The surface this antibody Fv covers on its target, a DUF6286 domain-containing protein from Streptomyces, is a set of arginine-rich strands bordered by loops and one side of a helix. Every structure and every effect on binding described here comes from computed models of the complex, not from measurement.

Target sequence: MEAGAGAGAGAGVAVRAGIDRTSAGLVLRDRAMEVPGVRSARVEVGRRRVRARALAHFRDLDEVRADLDAALHEGIRQLGLARRPALSVRVRRSAKSKG

Starting design: VH: EVQLVESGGGLVQPGGSLRLSCAASGFTLSDYEMNWVRQAPGKGLEWVGEIEEFDPEITTHYAESVKGRFTISRDDSKNSLYLQMNSLKTEDTAVYYCARDSYATNFTDDDPPEDAPWGQGTTVTVSS VL: DIVMTQTPLSLSVTPGQPASISCKSSQSFSGPSYLLHFNWVLQKPGQSPQRLIYELSNRASGVPDRFSGSGSGTDFTLKISRVEAEDVGVYYCMQDLSPTTFGQGTKLEIK

Backbone model:
């Protein structure tokens, strides 16, 4: 975890029993990767926020963003995160197609 | 102290090329999304492009007005960001700023970010 | 791209009086998650731009509490409760939900 602007705290309250924030981030990333058009994703789970960044191709970015938003909100609900963190979703076009 | 210093601006003819540099200090440049933003004389701010680590990739994105002509790169050993500008047009005349994102790319804290510096700018003039 | 439209483009304010700047986006920032990508930037005369408000309503470090940001949907507002001489400059709204775009800027002057 990078120190500096917006550095994350290791402790938080947004996690229910049996899952920590790092593990929650990996689960949510996997959910993001299931959205059609998503080539790669990163999800960071903080105390009050979940941040998702994704690279997409083949689809309209606004449509991908809407699908990611819906999928990640559902993932957050299923994980039972205690404070219902705010979700931030940012999607960019994949600049390079790699196999 | 976090600083960004742009350099490499100057006078160039239409169709020419120029390479701008942005030296970063006080932070590790590869940990943040970095942006180029320009401001034509008497005009507002216009985003030019971004570069960020998306491990294992380094990704770049550009405004339509510069796509295909401008290339953003970085040299992590020098903690420096670059903007290669080719096929320059008179409408590219502007002060060019580099700017760091407010958050590291993998931040997990809801606390406000520290300073999000902009450089002082470097002037590019594309004369007819 | 998301177009950000500011009004007014120029504002002349007597010191001590309030000021308000509107920014309208071409796409709705519906839902709480999208509001985290709305920002305000200030460029003082002869200076580089500086962050003023991030994530809709949070003041950047060193920004006095007389500055506040709010909004939802397509309509966003920056308010200055009591304008001071040091507040002169050009104010830009900015979004980074899609590729970054700025409003046209609002020039604030003291009169």
């Amino acid at each position: 975890m990078e120190a500096g602007a917006g550095a994350g705290a290791g402790a938080g309250v947004a996690v229910r029993a049996g899952i920590d924030r790092t593990s929650a981030g990996l689960v949510l990333r996997d959910r993001a990767m299931e959205v059609p058009g998503v080539r790669s994703a990163r999800v960071e789970v903080g105390r009050r926020r979940v941040r998702a960044r994704a690279l997409a191709h083949f689809r309209d970015l606004d449509e991908v963003r809407a699908d990611l938003d819906a999928a990640l909100h559902e993932g957050i609900r299923q994980l039972g995160l205690a404070r219902r963190p705010a979700l931030s979703v940012r999607v960019r076009r994949s600049a390079k197609s790699k196999g | 102290e976090v600083q960004l210093v742009e350099s490499g601006g100057g006078l160039v003819q239409p169709g020419g090329s120029l390479r701008l540099s942005c030296a970063a200090s006080g932070f590790t440049l590869s940990d943040y999304e970095m942006n180029w933003v320009r401001q034509a004389p008497g005009k507002g701010l216009e985003w030019v492009g971004e570069i960020e680590e998306f491990d294992p990739e380094i990704t770049t994105h550009y405004a339509e007005s510069v796509k295909g002509r401008f290339t953003i790169s970085r040299d992590d050993s020098k903690n420096s960001l670059y903007l290669q500008m080719n096929s320059l047009k008179t409408e590219d005349t502007a002060v060019y700023y580099c700017a760091r994102d407010s958050y590291a790319t993998n931040f997990t804290d809801d606390d406000p970010p520290e300073d999000a510096p902009w450089g002082q700018g470097t002037t590019v003039t594309v004369s007819s | 791209d998301i177009v950000m439209t500011q009004t007014p483009l120029s504002l002349s304010v007597t010191p001590g009086q309030p000021a308000s700047i509107s920014c309208k986006s071409s796409q709705s920032f519906s839902g709480p998650s999208y509001l985290l990508h709305f920002n305000w930037v200030l460029q003082k005369p002869g200076q580089s731009p500086q962050r003023l408000i991030y994530e809709l309503s949070n003041r950047a470090s060193g920004v006095p509490d007389r500055f506040s940001g709010s909004g939802s949907g397509t309509d966003f507002t920056l308010k200055i409760s009591r304008v001071e001489a040091e507040d002169v400059g050009v104010y830009y709204c900015m979004q980074d939900l899609s590729p970054t775009t700025f409003g046209q800027g609002t020039k604030l002057e003291i009169k």

The prefixes H: and L: mark the binder's heavy and light chains, and target residues have no prefix. Numbering runs sequentially along each chain.

What happens with L:Ser98→Gln, in CDR-L3? The replacement is computed to be about neutral, so the starting design stays. Serine only grazes Arg92, whereas glutamine hydrogen-bonds to it through the backbone. The pose also shifts and H:Tyr103 meets Arg51, but these contacts bring no clear advantage.

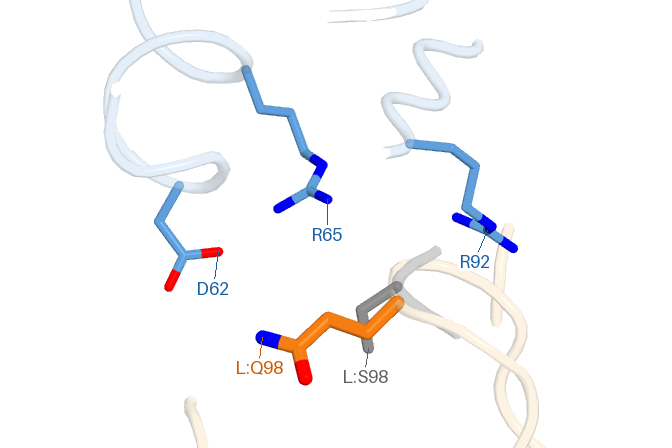
L:Ser98→Gln, with the old side chain in gray, the new one in orange, and target residues Asp62, Arg65 and Arg92 in blue. The close-ups each come from a single predicted structure, whose polar contacts are dashed; the discussion ignores those that don't recur across predictions.

How does the design fare with H:Phe54→Ser and H:Thr105→Asp together? The pair is computed to be unfavorable and is dropped. In CDR-H2, H:Phe54 lies across Ser40 to Arg42 and Arg53 to Leu55, while in CDR-H3 the backbone of H:Thr105 hydrogen-bonds to Arg51 and Arg53. The variant cannot be placed reliably on the target. Losing a hydrophobic cover for the strands is a plausible cause, though the aspartate may also contribute.

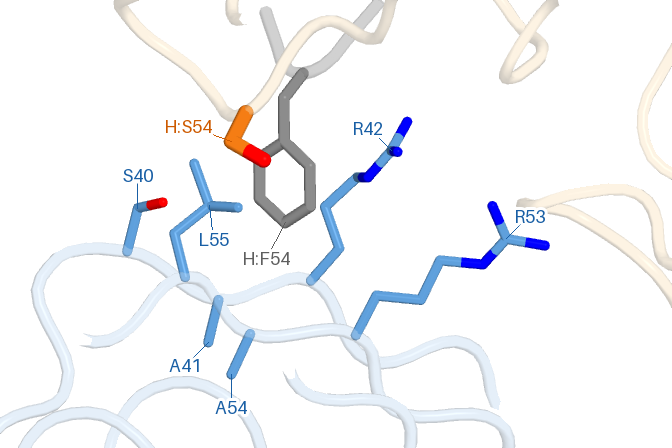
H:Phe54→Ser, with target residues Ser40 to Arg42 and Arg53 to Leu55.

What about H:Tyr103→Phe with H:Phe107→Gly, both in CDR-H3? This variant is computed to be favorable and becomes the best design so far. The tyrosine has no stable contact, but phenylalanine rests against Arg49 and Arg51, whose long side chains can suit an aromatic ring. Glycine keeps the backbone hydrogen bond to Arg51, which needs no side chain. Elsewhere, H:Glu33 and H:Asp101 gain salt bridges to Arg53, and hydrogen bonds around Arg42 and Arg51 rearrange. The credit belongs to the pair, since neither replacement is tested alone.

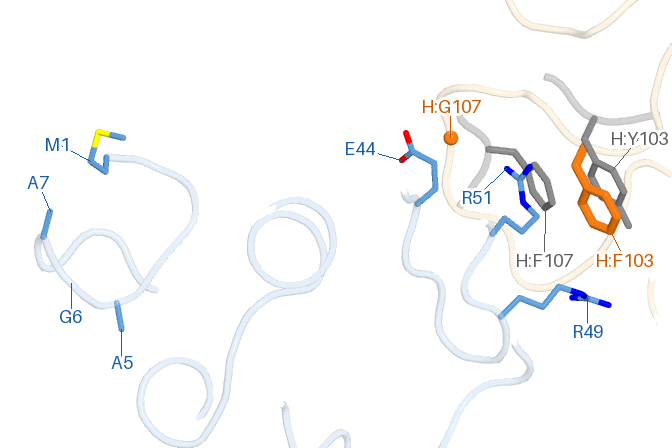
H:Tyr103→Phe and H:Phe107→Gly, with target residues including Glu44, Arg49 and Arg51.

What does L:Ser33→Tyr do in CDR-L1? It is computed to be strongly unfavorable and is not kept. Serine hydrogen-bonds to Asp69 on the helix and sits against Leu87 on a strand. With tyrosine, no dependable pose emerges, perhaps because a site that fits a small hydroxyl side chain has no room for a ring.

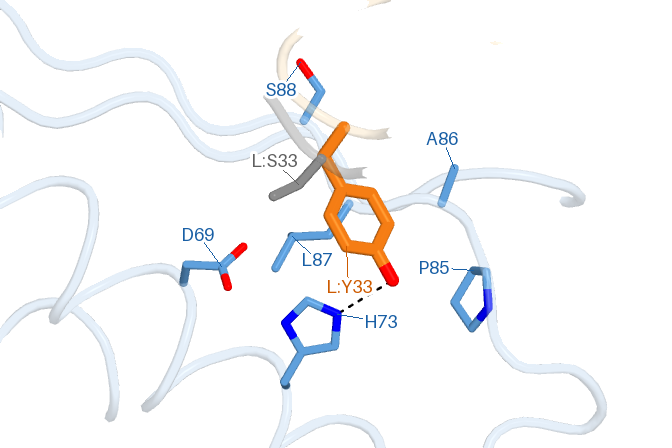
L:Ser33→Tyr, with target residues including Asp69, His73 and Leu87.

Where does H:Thr59→Asp in CDR-H2, combined with L:Asn58→Pro in CDR-L2, lead? The combination is computed to be unfavorable, and the best design so far stands. Aspartate touches Leu55 as threonine does, and proline gives up a marginal contact with Arg49. Contacts form at Arg42, but CDR-H3 loses others with Val45, Gly46 and Arg51. A charge beside leucine or a constrained light-chain loop could each be responsible.

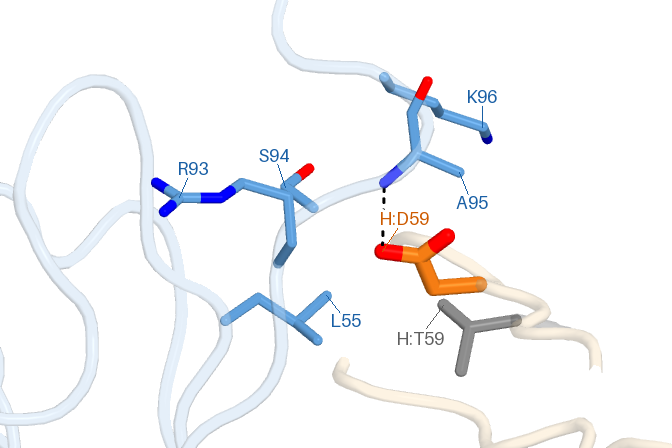
H:Thr59→Asp, with target residues Leu55 and Arg93 to Lys96.

How does L:Tyr34→Val, in CDR-L1, compare? It is computed to make little difference, and tyrosine stays. The tyrosine lies along the helix at Arg65 and Asp69 and hydrogen-bonds to the backbone of Ala66. Valine keeps only the Arg65 contact, which suggests that the ring's longer reach adds little.

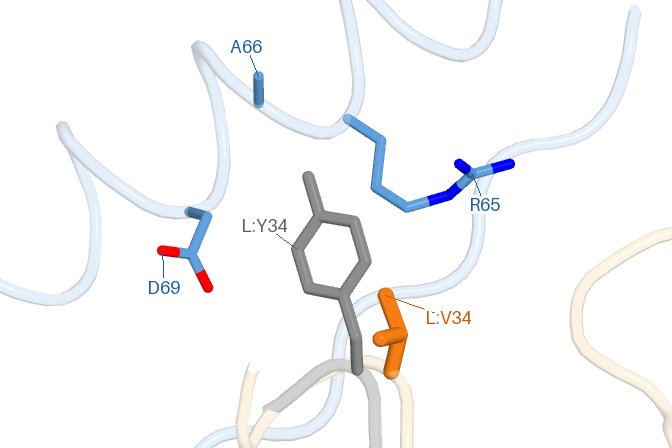
L:Tyr34→Val, with target residues Arg65, Ala66 and Asp69.

What follows from H:Phe54→Leu? This replacement is computed to be favorable and is carried forward. Leucine covers Ala41, Arg53, Ala54 and Leu55 as the ring does, and touches Arg42 instead of Ser40. Nearby, H:Glu57 gains hydrogen bonds to Ser94 and the Ala95 backbone, although CDR-H3 sheds some contacts. The patch seems to call for a hydrophobic side chain, and a branched one may fit the strands better than a flat one.

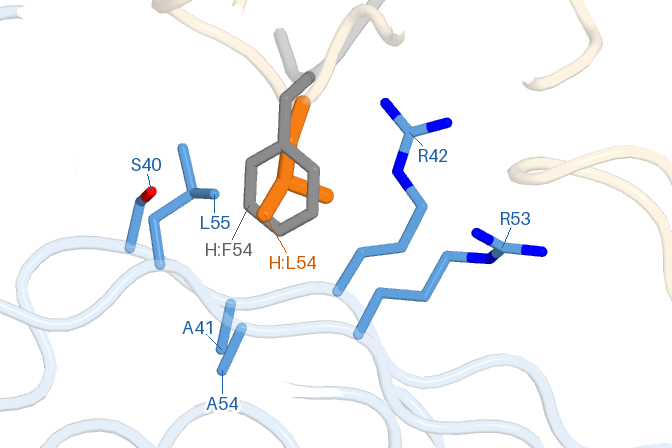
H:Phe54→Leu, with target residues Ser40 to Arg42 and Arg53 to Leu55.

And H:Thr59→Asn, on its own? The variant is computed to be strongly unfavorable, so threonine remains. Asparagine stays against Leu55 and adds hydrogen bonds to the backbone of Arg93 and Ala95. Meanwhile H:Glu57 loses its bond to Ala95, H:Glu52 its packing against Arg53, and H:Phe103 its contact with Arg49. Both variants at this position remove threonine's branched shape, which may matter beside Leu55, but the contacts do not fully explain so large an effect.

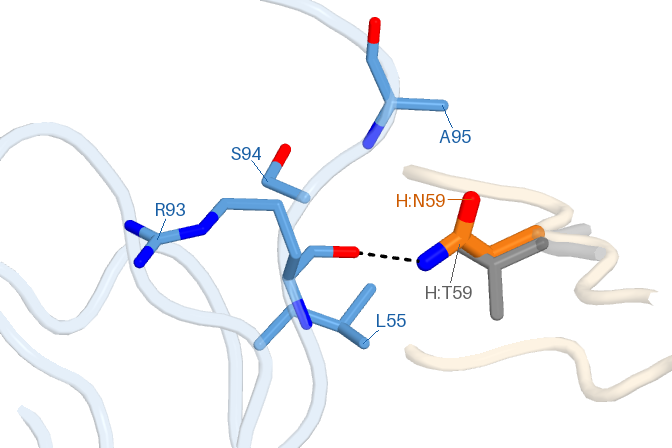
H:Thr59→Asn, with target residues Leu55, Arg93, Ser94 and Ala95.

What comes of pairing H:Glu52→Gln in CDR-H2 with L:Leu36→Thr in CDR-L1? Together they are computed to be favorable, and both enter the best design so far. Glutamine gives up the salt bridge to Arg53 and only brushes the target. Leucine contacts Ala86 and Ser88, whereas threonine concentrates on Ser88 and hydrogen-bonds to it. That polar match may outweigh the lost bridge, or an acid-rich loop may benefit from one less charge; this variant cannot separate the two.

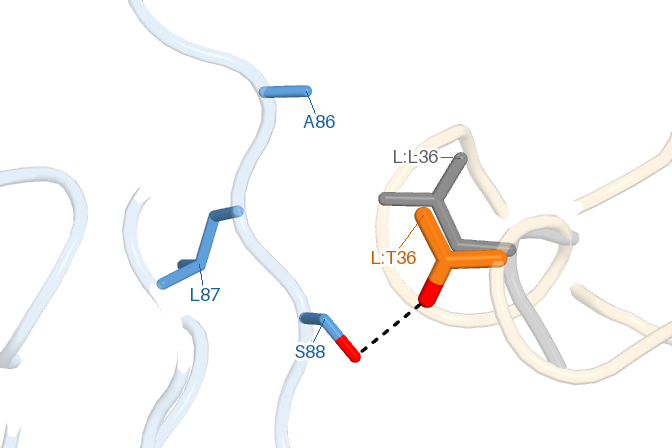
L:Leu36→Thr, with target residues Ala86, Leu87 and Ser88.

How do H:Thr108→Gln in CDR-H3 and L:Asp96→Glu in CDR-L3 turn out? They are computed to be unfavorable as a pair and are set aside. Threonine lies against Glu44 and Val45, while glutamine instead makes a backbone hydrogen bond to Arg21. Glutamate preserves aspartate's links to Arg90 and Arg92 and adds a backbone bond to Arg90. The pose shifts, and H:Asp101 and H:Thr105 lose their contacts with Arg53. Despite new contacts elsewhere, the longer side chains may push the loops into a poorer fit.

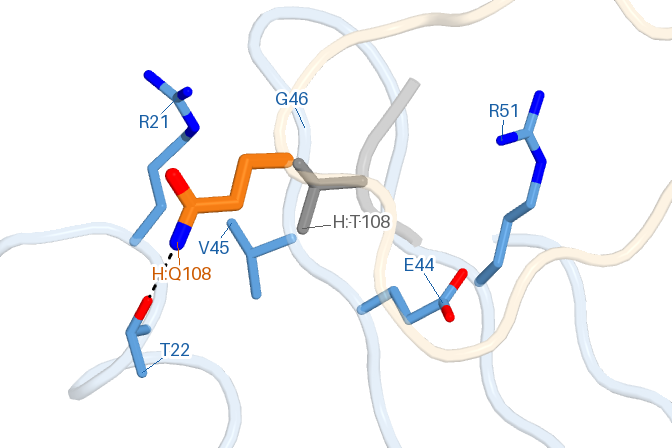
H:Thr108→Gln, with target residues including Arg21, Glu44 and Val45.

What is the effect of H:Asp109→Trp in CDR-H3? It is computed to be unfavorable, and aspartate is retained. The aspartate sits at the fringe of Arg49 and Arg51, while tryptophan leans on Glu44. H:Glu50 takes over a salt bridge to Arg90 from H:Asp101, and the loop loses packing at Arg53 and Gly46. Added bulk may disturb the loop, and the lost negative charge may matter near the arginines.

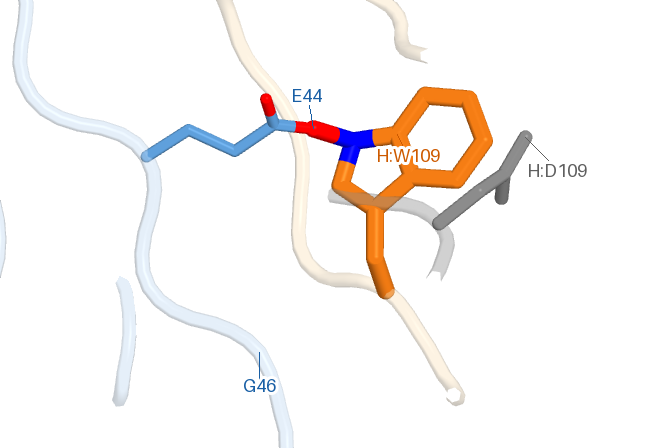
H:Asp109→Trp, with target residues Glu44 and Gly46.

What if L:Pro32→Leu in CDR-L1 comes with L:Leu97→Asp in CDR-L3? This variant is computed to be strongly unfavorable and is discarded. Proline hardly reaches Leu87, while the new leucine touches His73 and makes a backbone hydrogen bond to Asp69. Aspartate forms a salt bridge with Arg65 but lacks the backbone bonds that L:Leu97 makes to Arg65 and Arg92. L:Tyr34, L:Thr36 and L:Ser98 also lose contacts. The new interactions apparently fail to repay this wider disruption, which either replacement could cause.

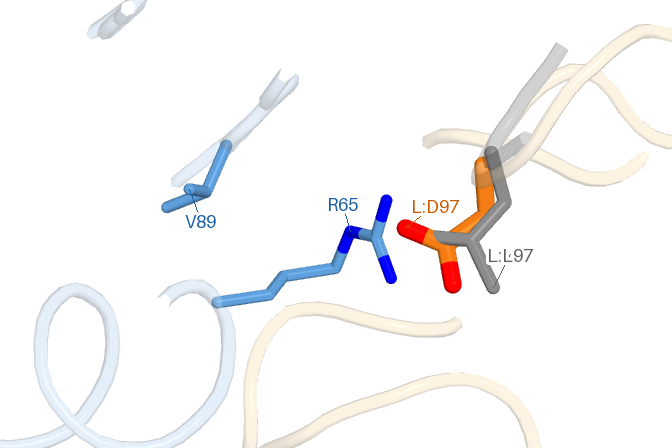
L:Leu97→Asp, with target residues Arg65 and Val89.

How does the interface respond to H:Glu33→Gln in CDR-H1? The change is computed to be roughly neutral and is not adopted. A salt bridge to Arg90 becomes a hydrogen bond, and L:Asp96 engages that arginine more closely. With other acidic partners around Arg90, this particular charge seems dispensable.

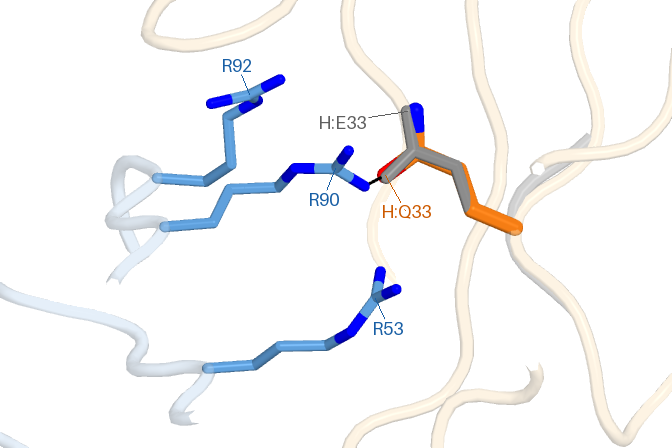
H:Glu33→Gln, with target residues Arg53, Arg90 and Arg92.

What do H:Pro56→Ala and H:Glu57→Thr do together in CDR-H2? Their effect is computed to be about neutral, leaving the best design so far unchanged. Proline only skims Ser40, but glutamate forms a salt bridge with Arg39 and contacts Leu55 and the loop from Ser94 to Lys96. Neither new residue holds a lasting contact. Gains by neighbors at Ser40 and Arg53 may compensate, though the contacts alone would suggest a loss.

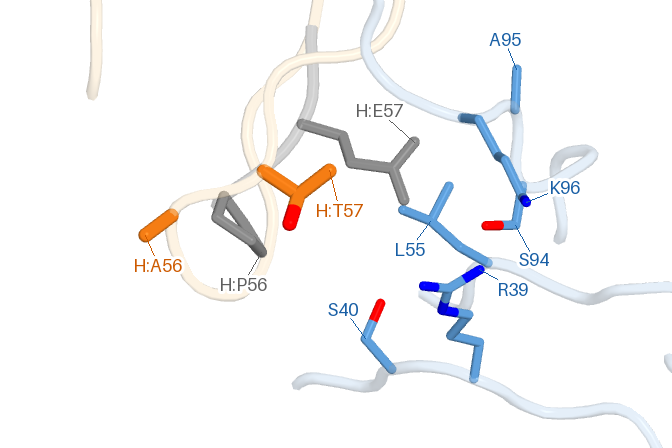
H:Pro56→Ala and H:Glu57→Thr, with target residues Arg39, Ser40, Leu55 and Ser94 to Lys96.

And what of L:Pro99→Ser in CDR-L3? It is computed to be essentially neutral, and proline stays. Proline rests against Arg92 and serine makes no persistent contact, so that packing appears to contribute little.

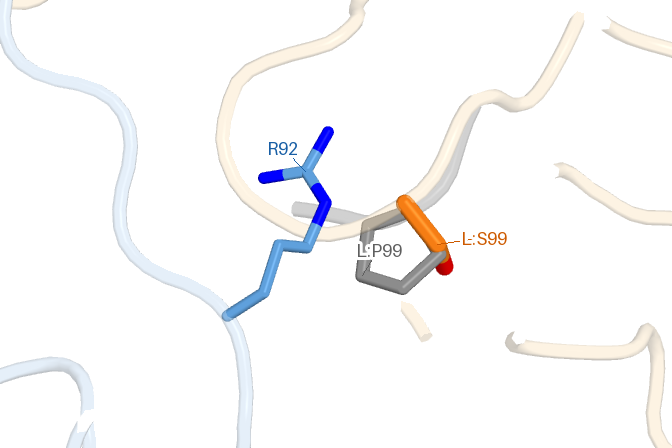
L:Pro99→Ser, with target residue Arg92.

The best design overall carries H:Glu52→Gln, H:Phe54→Leu, H:Tyr103→Phe, H:Phe107→Gly and L:Leu36→Thr. Relative to the start, it is computed to be strongly favorable, and its interface is predicted with moderate confidence.

Its sequence: VH: EVQLVESGGGLVQPGGSLRLSCAASGFTLSDYEMNWVRQAPGKGLEWVGEIQELDPEITTHYAESVKGRFTISRDDSKNSLYLQMNSLKTEDTAVYYCARDSFATNGTDDDPPEDAPWGQGTTVTVSS VL: DIVMTQTPLSLSVTPGQPASISCKSSQSFSGPSYLTHFNWVLQKPGQSPQRLIYELSNRASGVPDRFSGSGSGTDFTLKISRVEAEDVGVYYCMQDLSPTTFGQGTKLEIK

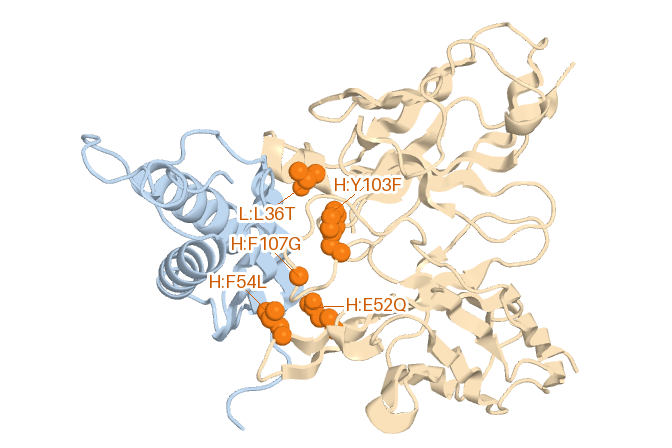
The whole final complex, with the target in pale blue, the binder in pale orange, and side chains that differ from the start as orange spheres.

What, then, does this target want from a binder? The predictions favor acidic partners for its arginines, combined with well-fitted packing on its strands. H:Glu50, H:Asp101, H:Asp111, L:Glu55 and L:Asp96 supply salt bridges, though not every acid is needed: variants without the charge at H:33, H:52 or H:57 hold level or improve. For packing, the models favor hydrophobic leucine at H:54, threonine at H:59 beside Leu55, and phenylalanine at H:103 against Arg49 and Arg51, in company with glycine at H:107. On the light chain, they favor small hydroxyl side chains, with L:Ser33 facing Asp69 and L:Thr36, tested only alongside H:Gln52, facing Ser88.

The predictions argue against large rings at L:33 and H:109 and against asparagine at H:59. They also disfavor combinations that strip the hydrophobic side chain from H:54, lengthen H:108 and L:96, or break the backbone hydrogen bonds from CDR-L3 to Arg65 and Arg92. On this surface, an extra hydrogen bond or salt bridge is not expected to help if the surrounding fit suffers for it.